User: How can a nanobody grip a helical surface where small alanines lie among leucines and tyrosines, with charged residues nearby? The target is a DUF357 domain-containing protein from a Candidatus Bathyarchaeota archaeon.

Target sequence: MRRCSGIEGGVERGCGGEAARLAELYISRVDKVLKGLTLTFKEAGGGVEEVIEEARRYLSDSRYYLGKAAYLTALAAASYAEGLLDSLRILGLIEFEWPRGGIDEA

Starting nanobody: EVQLVESGGGLVQPGGSLRLSCAASGYTSSINAMGWYRQAPGKGREFVAAINRRGRTLYADSVKGRFTISRDNSKNTVYLQMNSLRAEDTAVYYCAANLRGSRSKLYWGQGTQVTVSS

In silico complex, binder last:
Amino acid sequence: MRRCSGIEGGVERGCGGEAARLAELYISRVDKVLKGLTLTFKEAGGGVEEVIEEARRYLSDSRYYLGKAAYLTALAAASYAEGLLDSLRILGLIEFEWPRGGIDEA
Amino acid sequence: EVQLVESGGGLVQPGGSLRLSCAASGYTSSINAMGWYRQAPGKGREFVAAINRRGRTLYADSVKGRFTISRDNSKNTVYLQMNSLRAEDTAVYYCAANLRGSRSKLYWGQGTQVTVSS
Repeated sequence: MRRCSGIEGGVERGCGGEAARLAELYISRVDKVLKGLTLTFKEAGGGVEEVIEEARRYLSDSRYYLGKAAYLTALAAASYAEGLLDSLRILGLIEFEWPRGGIDEA
Repeated sequence: EVQLVESGGGLVQPGGSLRLSCAASGYTSSINAMGWYRQAPGKGREFVAAINRRGRTLYADSVKGRFTISRDNSKNTVYLQMNSLRAEDTAVYYCAANLRGSRSKLYWGQGTQVTVSS
């Protein structure tokens, strides 16, 4: 029986099955975008800042629920964070590109 | 308030197929993701599959490659196509939804029985 053993080899994630792995991938995509926005964020204005902070809160929720194997809830939270960021990008209020490398690139 | 109604369960022989449906009603515009859990007798409820509004999916290892979750964008309905069914898939299948603003709260259907028996 394979159980999570995050202390071995220094890897903090990657325990669990494919659902956990894919959920971490979705979360990582959002995290990468948010980390890149730190520089742009300070120039974007107050309302945009509030939406970005909301996306950060949902990302934090997603990680929390993934750690509890609450996969549906984790997926939902990450999806909402993506939607908030995508809305700002589509409106031209922030700039970023979603990281590539997923199976669904086509 | 959201209500979820499952359908499509039944008795099927090993190797067979079933298609479950979950129709959502009420304040459905706030649904961020929907999915399926299952519970066999004497066991805990386990995750099966989920799909979000953007079409991203997750599957439990035990069903990957055999089950496909899909969403009808116009009907607030989620489907679970179950192929190559095995006795171990026998369970009550529950539809679940997470709504925007509800954090960890899941809304649950009443369940539909799937029995795989020769």

Expert: It has to match the shape of the nonpolar surface while giving any polar group it buries a partner to replace water. Nothing here is measured: the structures are computed, and each effect is judged from a predicted interface. Numbering runs sequentially along each chain, without an antibody scheme. Mutations are always in the binder, and each variant is compared with the baseline, the best design so far.

User: Binder Asn32 in CDR1 rests on target Ala76 and Tyr80, while Gly35 grazes target Leu72. What happens with Asn32→His and Gly35→Val?

Expert: The predicted effect is strongly negative, and no reliable binding pose emerges. Valine may need room that glycine leaves free, but this pair cannot tell us which mutation is responsible.

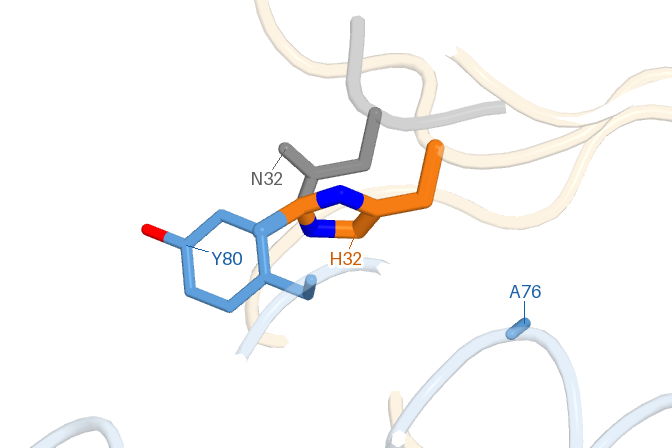
Asn32→His beside target Ala76 and Tyr80, with the old side chain gray, the new one orange and target residues blue, as in all close-ups. Each close-up shows one of several predicted models, with close polar atoms joined by dashes; the text goes by what most predictions agree on, which may be fewer bonds.

User: What about Asn32→Asp with Leu58→Ser? In CDR2, Leu58 sits against target Ala19, Leu22, Ala23, Tyr26, Tyr71 and Leu75.

Expert: Predicted binding is greatly reduced, leaving the nanobody without a convincing placement. Serine would leave that hydrophobic patch largely unfilled, and aspartate would put a charge against nonpolar surface. Either could be costly.

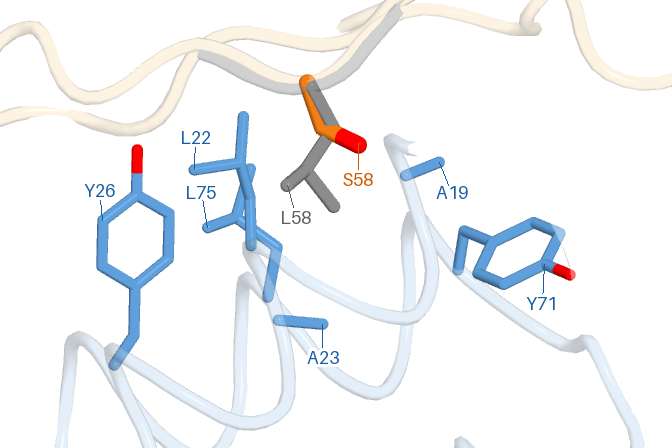
Leu58→Ser with target Ala19, Leu22, Ala23, Tyr26, Tyr71 and Leu75.

User: Arg56 in CDR2 leans on target Tyr26 and forms a salt bridge with Glu82, but also lies near the target's positive Arg29. How does Arg56→Val fare?

Expert: Predicted binding is essentially unchanged, so the baseline stays. Valine touches target Tyr26, Leu75 and Ile103, while binder Thr57 and Leu58 lose contacts with Tyr26. New packing and relief from repulsion may balance the losses.

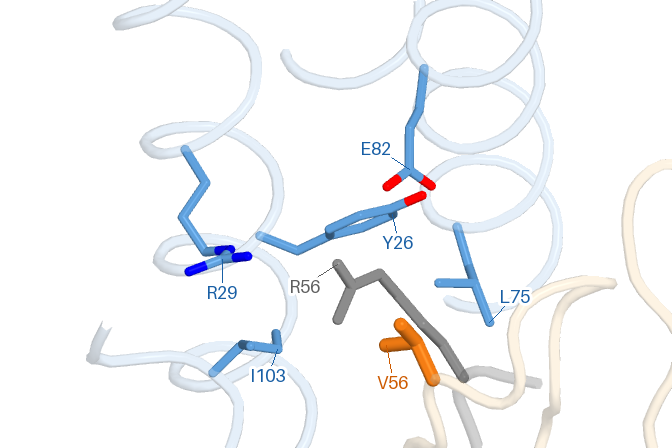
Arg56→Val with target Tyr26, Arg29, Leu75, Glu82 and Ile103.

User: In CDR3, Arg100 lies against target Tyr80, and Arg103 pairs with target Asp61. What do Arg100→Thr and Arg103→Asn do?

Expert: Their predicted effect is neutral, and they are not kept. Thr100 only brushes target Tyr80, and Asn103 scarcely reaches target Tyr65 and Thr73. The two arginines seem to contribute little, perhaps because water competes well for their contacts.

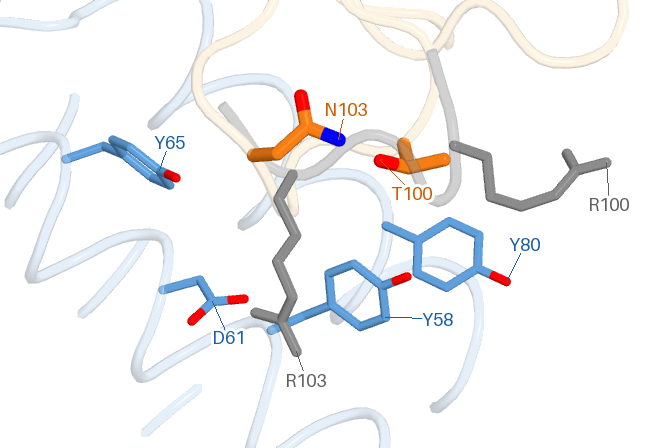
Arg100→Thr and Arg103→Asn with target Tyr58, Asp61, Tyr65 and Tyr80.

User: Suppose Asn32→Tyr puts a ring where asparagine meets target Ala76 and Tyr80.

Expert: That leaves predicted binding about the same, and Asn32 stays. Tyrosine meets the same two residues, so the position apparently has room for bulk without rewarding this ring.

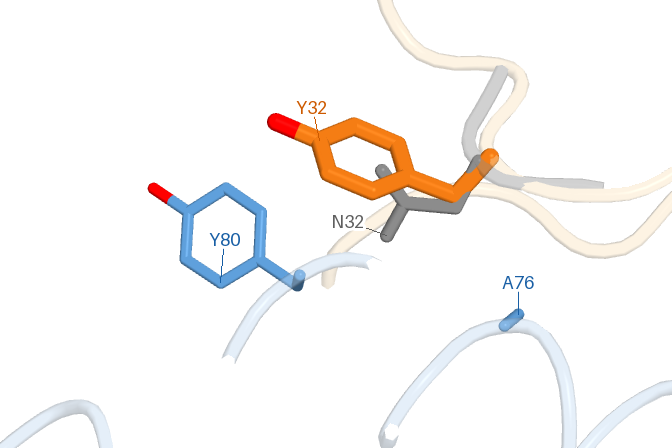
Asn32→Tyr with target Ala76 and Tyr80.

User: In CDR2, Asn52 contacts target Leu75 and Ser79, hydrogen bonding to the serine, and Tyr59 lightly touches target Glu18 and Ala19. What comes of Asn52→Gly plus Tyr59→Arg?

Expert: The pair is predicted to stabilize the complex, and both enter the baseline. Each new residue only skims its predecessor's partners, so the contacts do not explain the gain. Glycine might let the loop settle, or arginine might benefit from the nearby glutamate; neither can be credited alone.

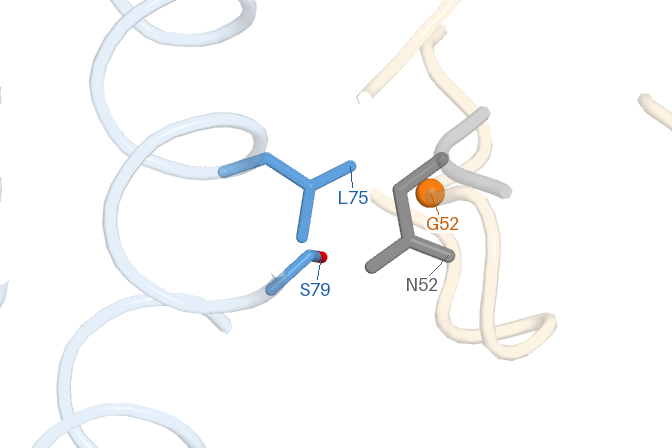
Asn52→Gly with target Leu75 and Ser79.

User: On this baseline, Arg56 still contacts target Tyr26 and Glu82, near Arg29. Does Arg56→Val behave differently here?

Expert: Predicted binding is again about unchanged, and arginine remains. Valine reaches target Tyr26, Leu75 and Ile103 as before. Binder Thr57 trades its hydrogen bond with target Tyr26 for one with Asp104. Charge and nonpolar packing look roughly interchangeable at position 56.

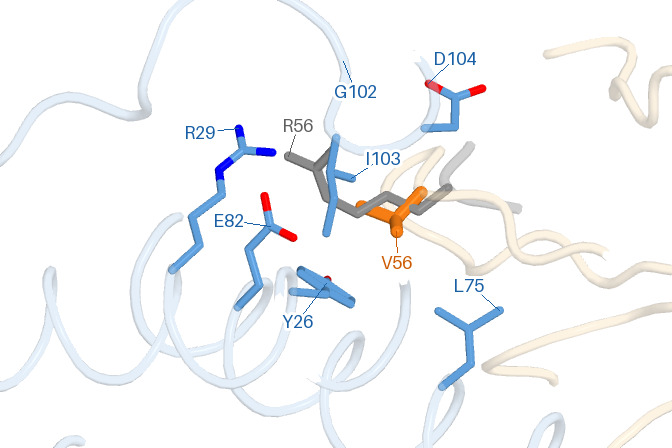
Arg56→Val with target Tyr26, Arg29, Leu75, Glu82, Ile103 and Asp104.

User: Arg54 in CDR2 lies over target Gly83 and makes salt bridges with Glu82 and Asp86. Asn98 in CDR3 touches target Ala76. How about Arg54→Asn and Asn98→Tyr?

Expert: The predicted effect is negative, so both are dropped. Asn54 hydrogen bonds to target Ser79 and Glu82, and Tyr98 contacts target Thr73 and Ala76. Neutral hydrogen bonds may be a poor substitute for the salt bridges, though the tyrosine's bulk could also be responsible.

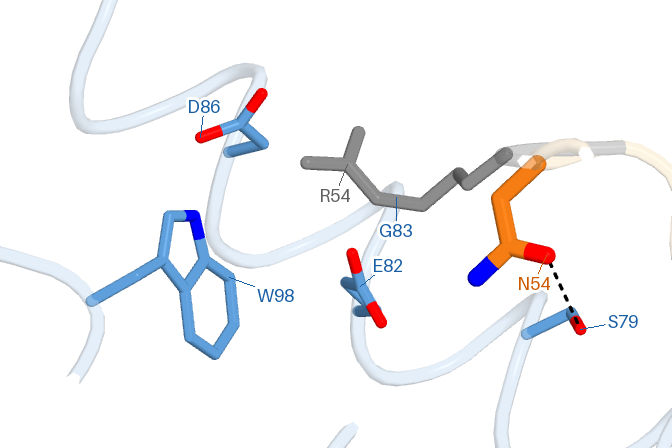
Arg54→Asn with target Ser79, Glu82, Gly83 and Asp86.

User: Take Leu58→Arg alone, where leucine nestles among target residues including Leu22, Tyr26, Tyr71 and Leu75.

Expert: It is predicted to destabilize the complex severely, and no trustworthy arrangement is found. A long, charged side chain probably cannot be buried in this nonpolar hollow. The earlier serine result is consistent with the same need for a hydrophobic residue.

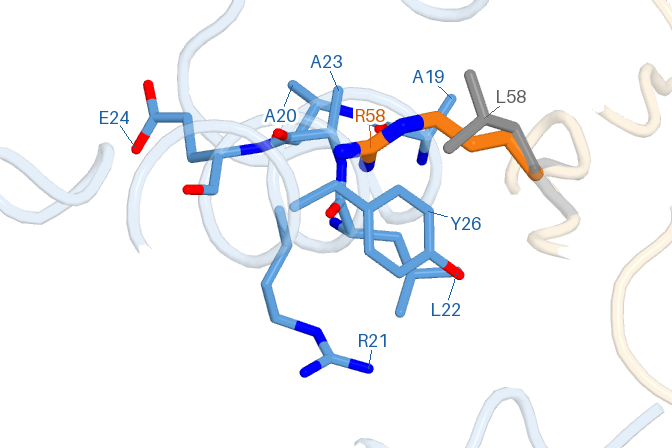
Leu58→Arg with target Ala19, Leu22, Ala23 and Tyr26.

User: Ala50 in CDR2 sits on target Leu72. What does Ala50→Phe do?

Expert: Predicted binding falls sharply, with no dependable pose. Phenylalanine suits leucine chemically, so size is the likely problem: where a methyl group already reaches the target, a ring could force the surfaces apart.

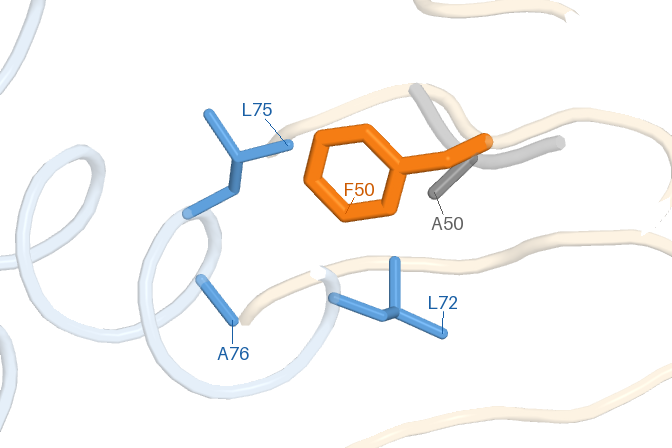
Ala50→Phe with target Leu72, Leu75 and Ala76.

User: And Arg54→Lys, replacing the arginine that bridges target Glu82 and Asp86?

Expert: The predicted effect is negligible, and the baseline keeps arginine. Lysine retains the salt bridge to target Asp86 and lies against Ser79 and Glu82. This suggests that a positive charge on a long side chain matters more than its exact form.

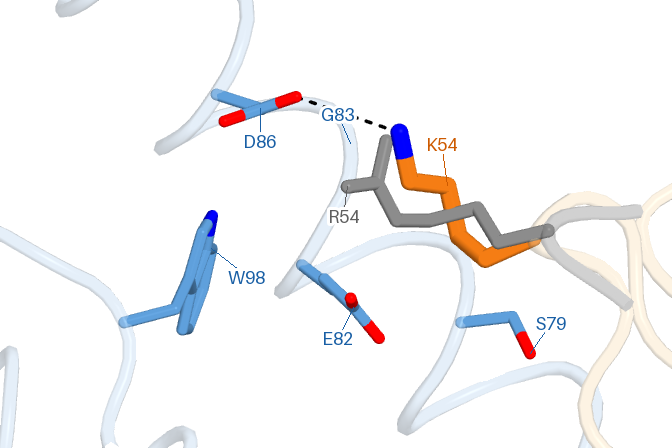
Arg54→Lys with target Ser79, Glu82, Gly83 and Asp86.

User: Ala33 in CDR1 contacts target Leu72 and Ala76, while Arg59 is just within reach of target Glu18 and Ala19. What follows from Ala33→Met with Arg59→Asn?

Expert: Together they have a large negative predicted effect, and the binding geometry becomes uncertain. Methionine may crowd the target helix, but the simultaneous loss of charge at 59 prevents a clean assignment.

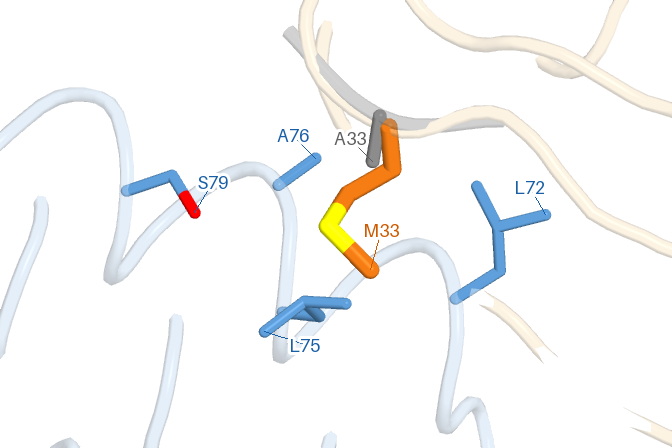
Ala33→Met with target Leu72, Leu75, Ala76 and Ser79.

User: What if Asn98, which rests on target Ala76, is shortened by Asn98→Ser?

Expert: Predicted binding is improved, and Ser98 joins the baseline. Serine makes only glancing contact with target Leu72, Thr73 and Ala76. Meanwhile binder Leu106 reaches target Leu72, and binder Ala33 shifts from Leu72 to Leu75. A smaller residue may let its neighbours settle, which would also fit the poorer prediction for the pair containing Tyr98.

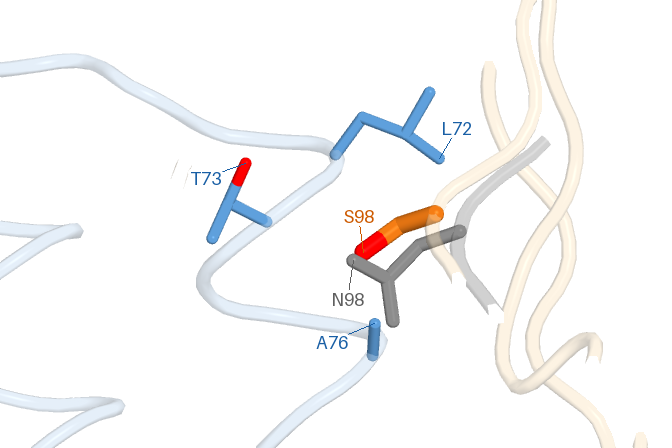
Asn98→Ser with target Leu72, Thr73 and Ala76.

User: Ser104 in CDR3 touches target Tyr65. How does Ser104→Thr compare?

Expert: There is no appreciable change in predicted binding, so serine stays. Threonine has no consistent target partner, while binder Arg100 picks up target Tyr58. The Tyr65 contact appears dispensable.

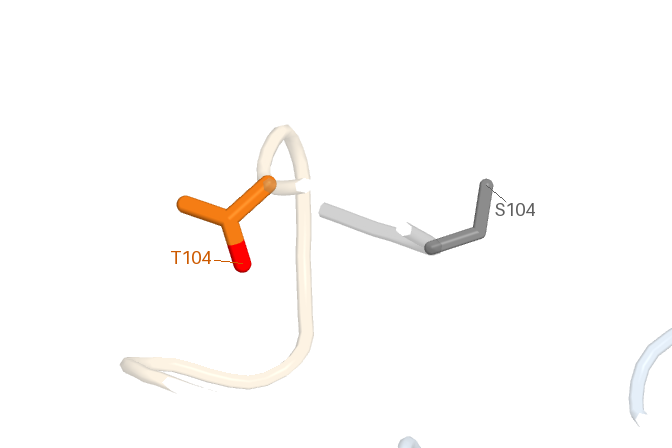
Ser104→Thr, with no target residue near enough to be drawn.

User: Ala33 now lies against target Leu75 and Ala76. What does Ala33→Met do by itself?

Expert: It is predicted to destabilize the complex greatly, leaving no credible docking position. Methionine alone could therefore account for the earlier result with Arg59→Asn. The gap here probably fits little more than a methyl group.

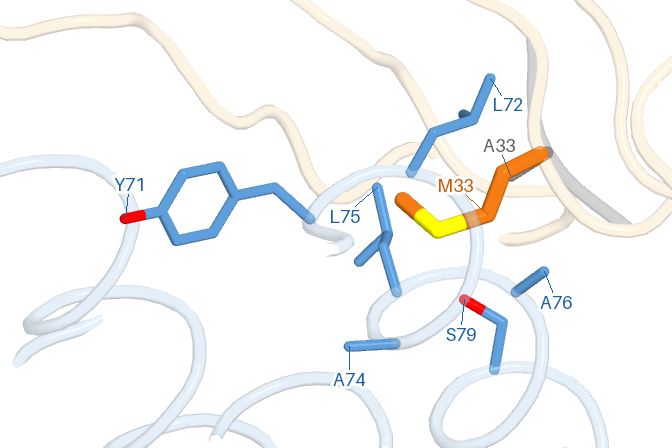
Ala33→Met with target Leu72, Leu75, Ala76 and Ser79.

User: In the current baseline, Arg59 forms a salt bridge with target Glu18 and a backbone hydrogen bond with Ala19. Arg54 still pairs with target Glu82 and Asp86. What about Arg54→Leu and Arg59→Asn?

Expert: Predicted binding is reduced, and neither is adopted. Leu54 retains only packing against target Glu82, and Asn59 hardly touches Glu18 and Ala19. Removing positive charges from two acidic spots is a plausible cause, though their shares cannot be separated.

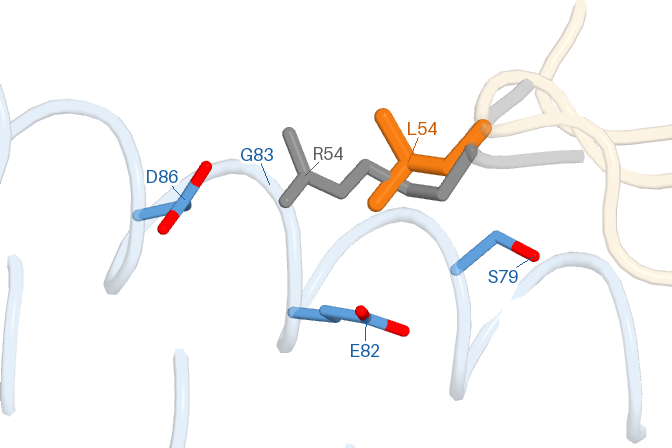
Arg54→Leu with target Ser79, Glu82, Gly83 and Asp86.

User: How does Asn32→Leu work out at the contact with target Ala76 and Tyr80?

Expert: Its predicted effect is positive, and it becomes part of the baseline. Leucine keeps both partners, while binder Ala33 returns to target Leu72 and binder Leu106 leaves it. Leucine is close to asparagine in shape but has no amide to strip of water, which probably suits this patch. Since tyrosine brought no gain, shape may matter too.

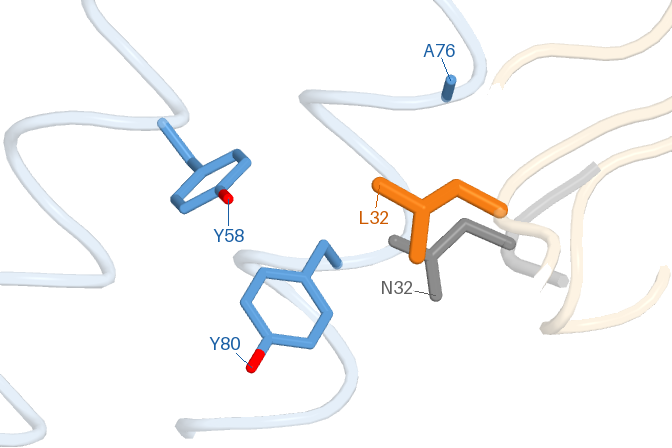
Asn32→Leu with target Tyr58, Ala76 and Tyr80.

User: Gly35 makes only faint contact with target Leu72. What happens with Gly35→Ile?

Expert: Predicted binding is drastically reduced, and the complex has no well-defined pose. As with the earlier valine, a branched side chain may occupy space that target Leu72 needs, or disturb the nanobody's own packing.

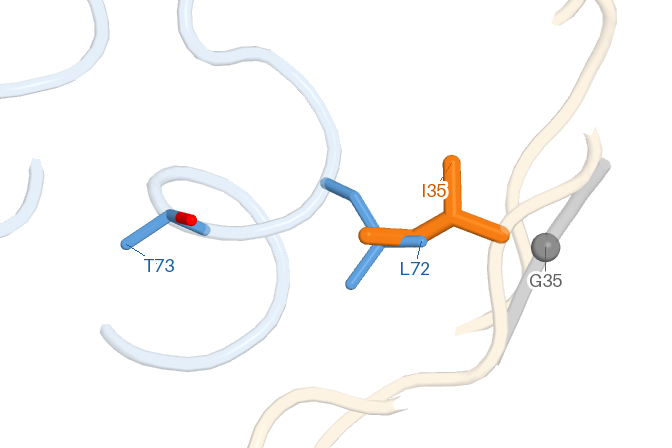
Gly35→Ile with target Leu72 and Thr73.

User: Gly52 just skirts target Leu75 and Ser79. What does Gly52→Trp give?

Expert: The predicted effect is heavily negative, with no reliable fit between the partners. Asparagine could be accommodated here, but tryptophan's double ring probably collides with the helix. Sparse contact need not mean spare room.

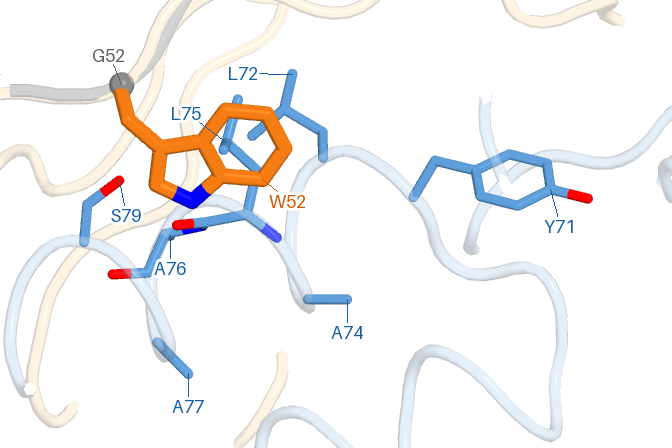
Gly52→Trp with target Leu72, Leu75, Ala76 and Ser79.

User: Which design comes out best overall?

Expert: The one carrying Asn32→Leu, Asn52→Gly, Tyr59→Arg and Asn98→Ser. Its predicted binding is greatly improved over the start, and its modelled interface is confident.

Final nanobody: EVQLVESGGGLVQPGGSLRLSCAASGYTSSILAMGWYRQAPGKGREFVAAIGRRGRTLRADSVKGRFTISRDNSKNTVYLQMNSLRAEDTAVYYCAASLRGSRSKLYWGQGTQVTVSS

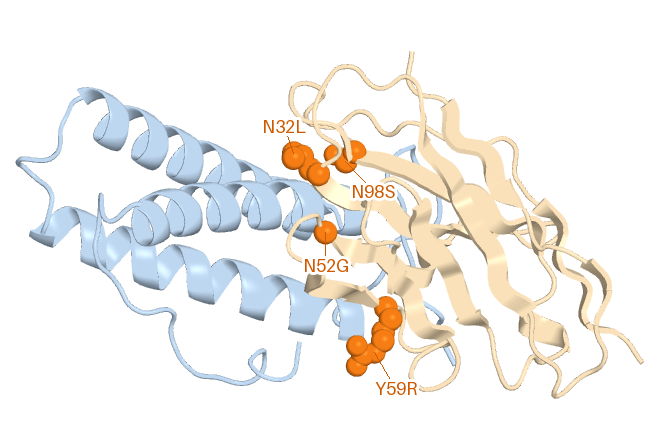
The whole final complex, with the target pale blue, the binder pale orange and side chains that differ from the start as orange spheres.

User: So what does this target want from a binder?

Expert: The predictions favor a close, compact fit along the target helix bearing Leu72, Leu75, Ala76 and Ser79. Facing it, binder positions 33, 35, 50, 52 and 98 do best with alanine, glycine or serine. Leucine suits position 58, in the hollow lined by target Leu22, Tyr26, Tyr71 and Leu75, and position 32, against target Ala76 and Tyr80. Framework residues Tyr37 and Phe47 also cover target Leu72 and Tyr71, though neither is varied here.

Around this core, the predictions favor arginine or lysine at binder position 54 for target Glu82 and Asp86, and arginine at 59 near target Glu18, although losses of those charges appear only in paired mutations. Binder positions 56, 100, 103 and 104 seem more forgiving. The changes to avoid are bulk at 33, 35, 50 or 52, a charged or small polar residue at 58, and probably removal of the positive charges facing the target's acidic residues.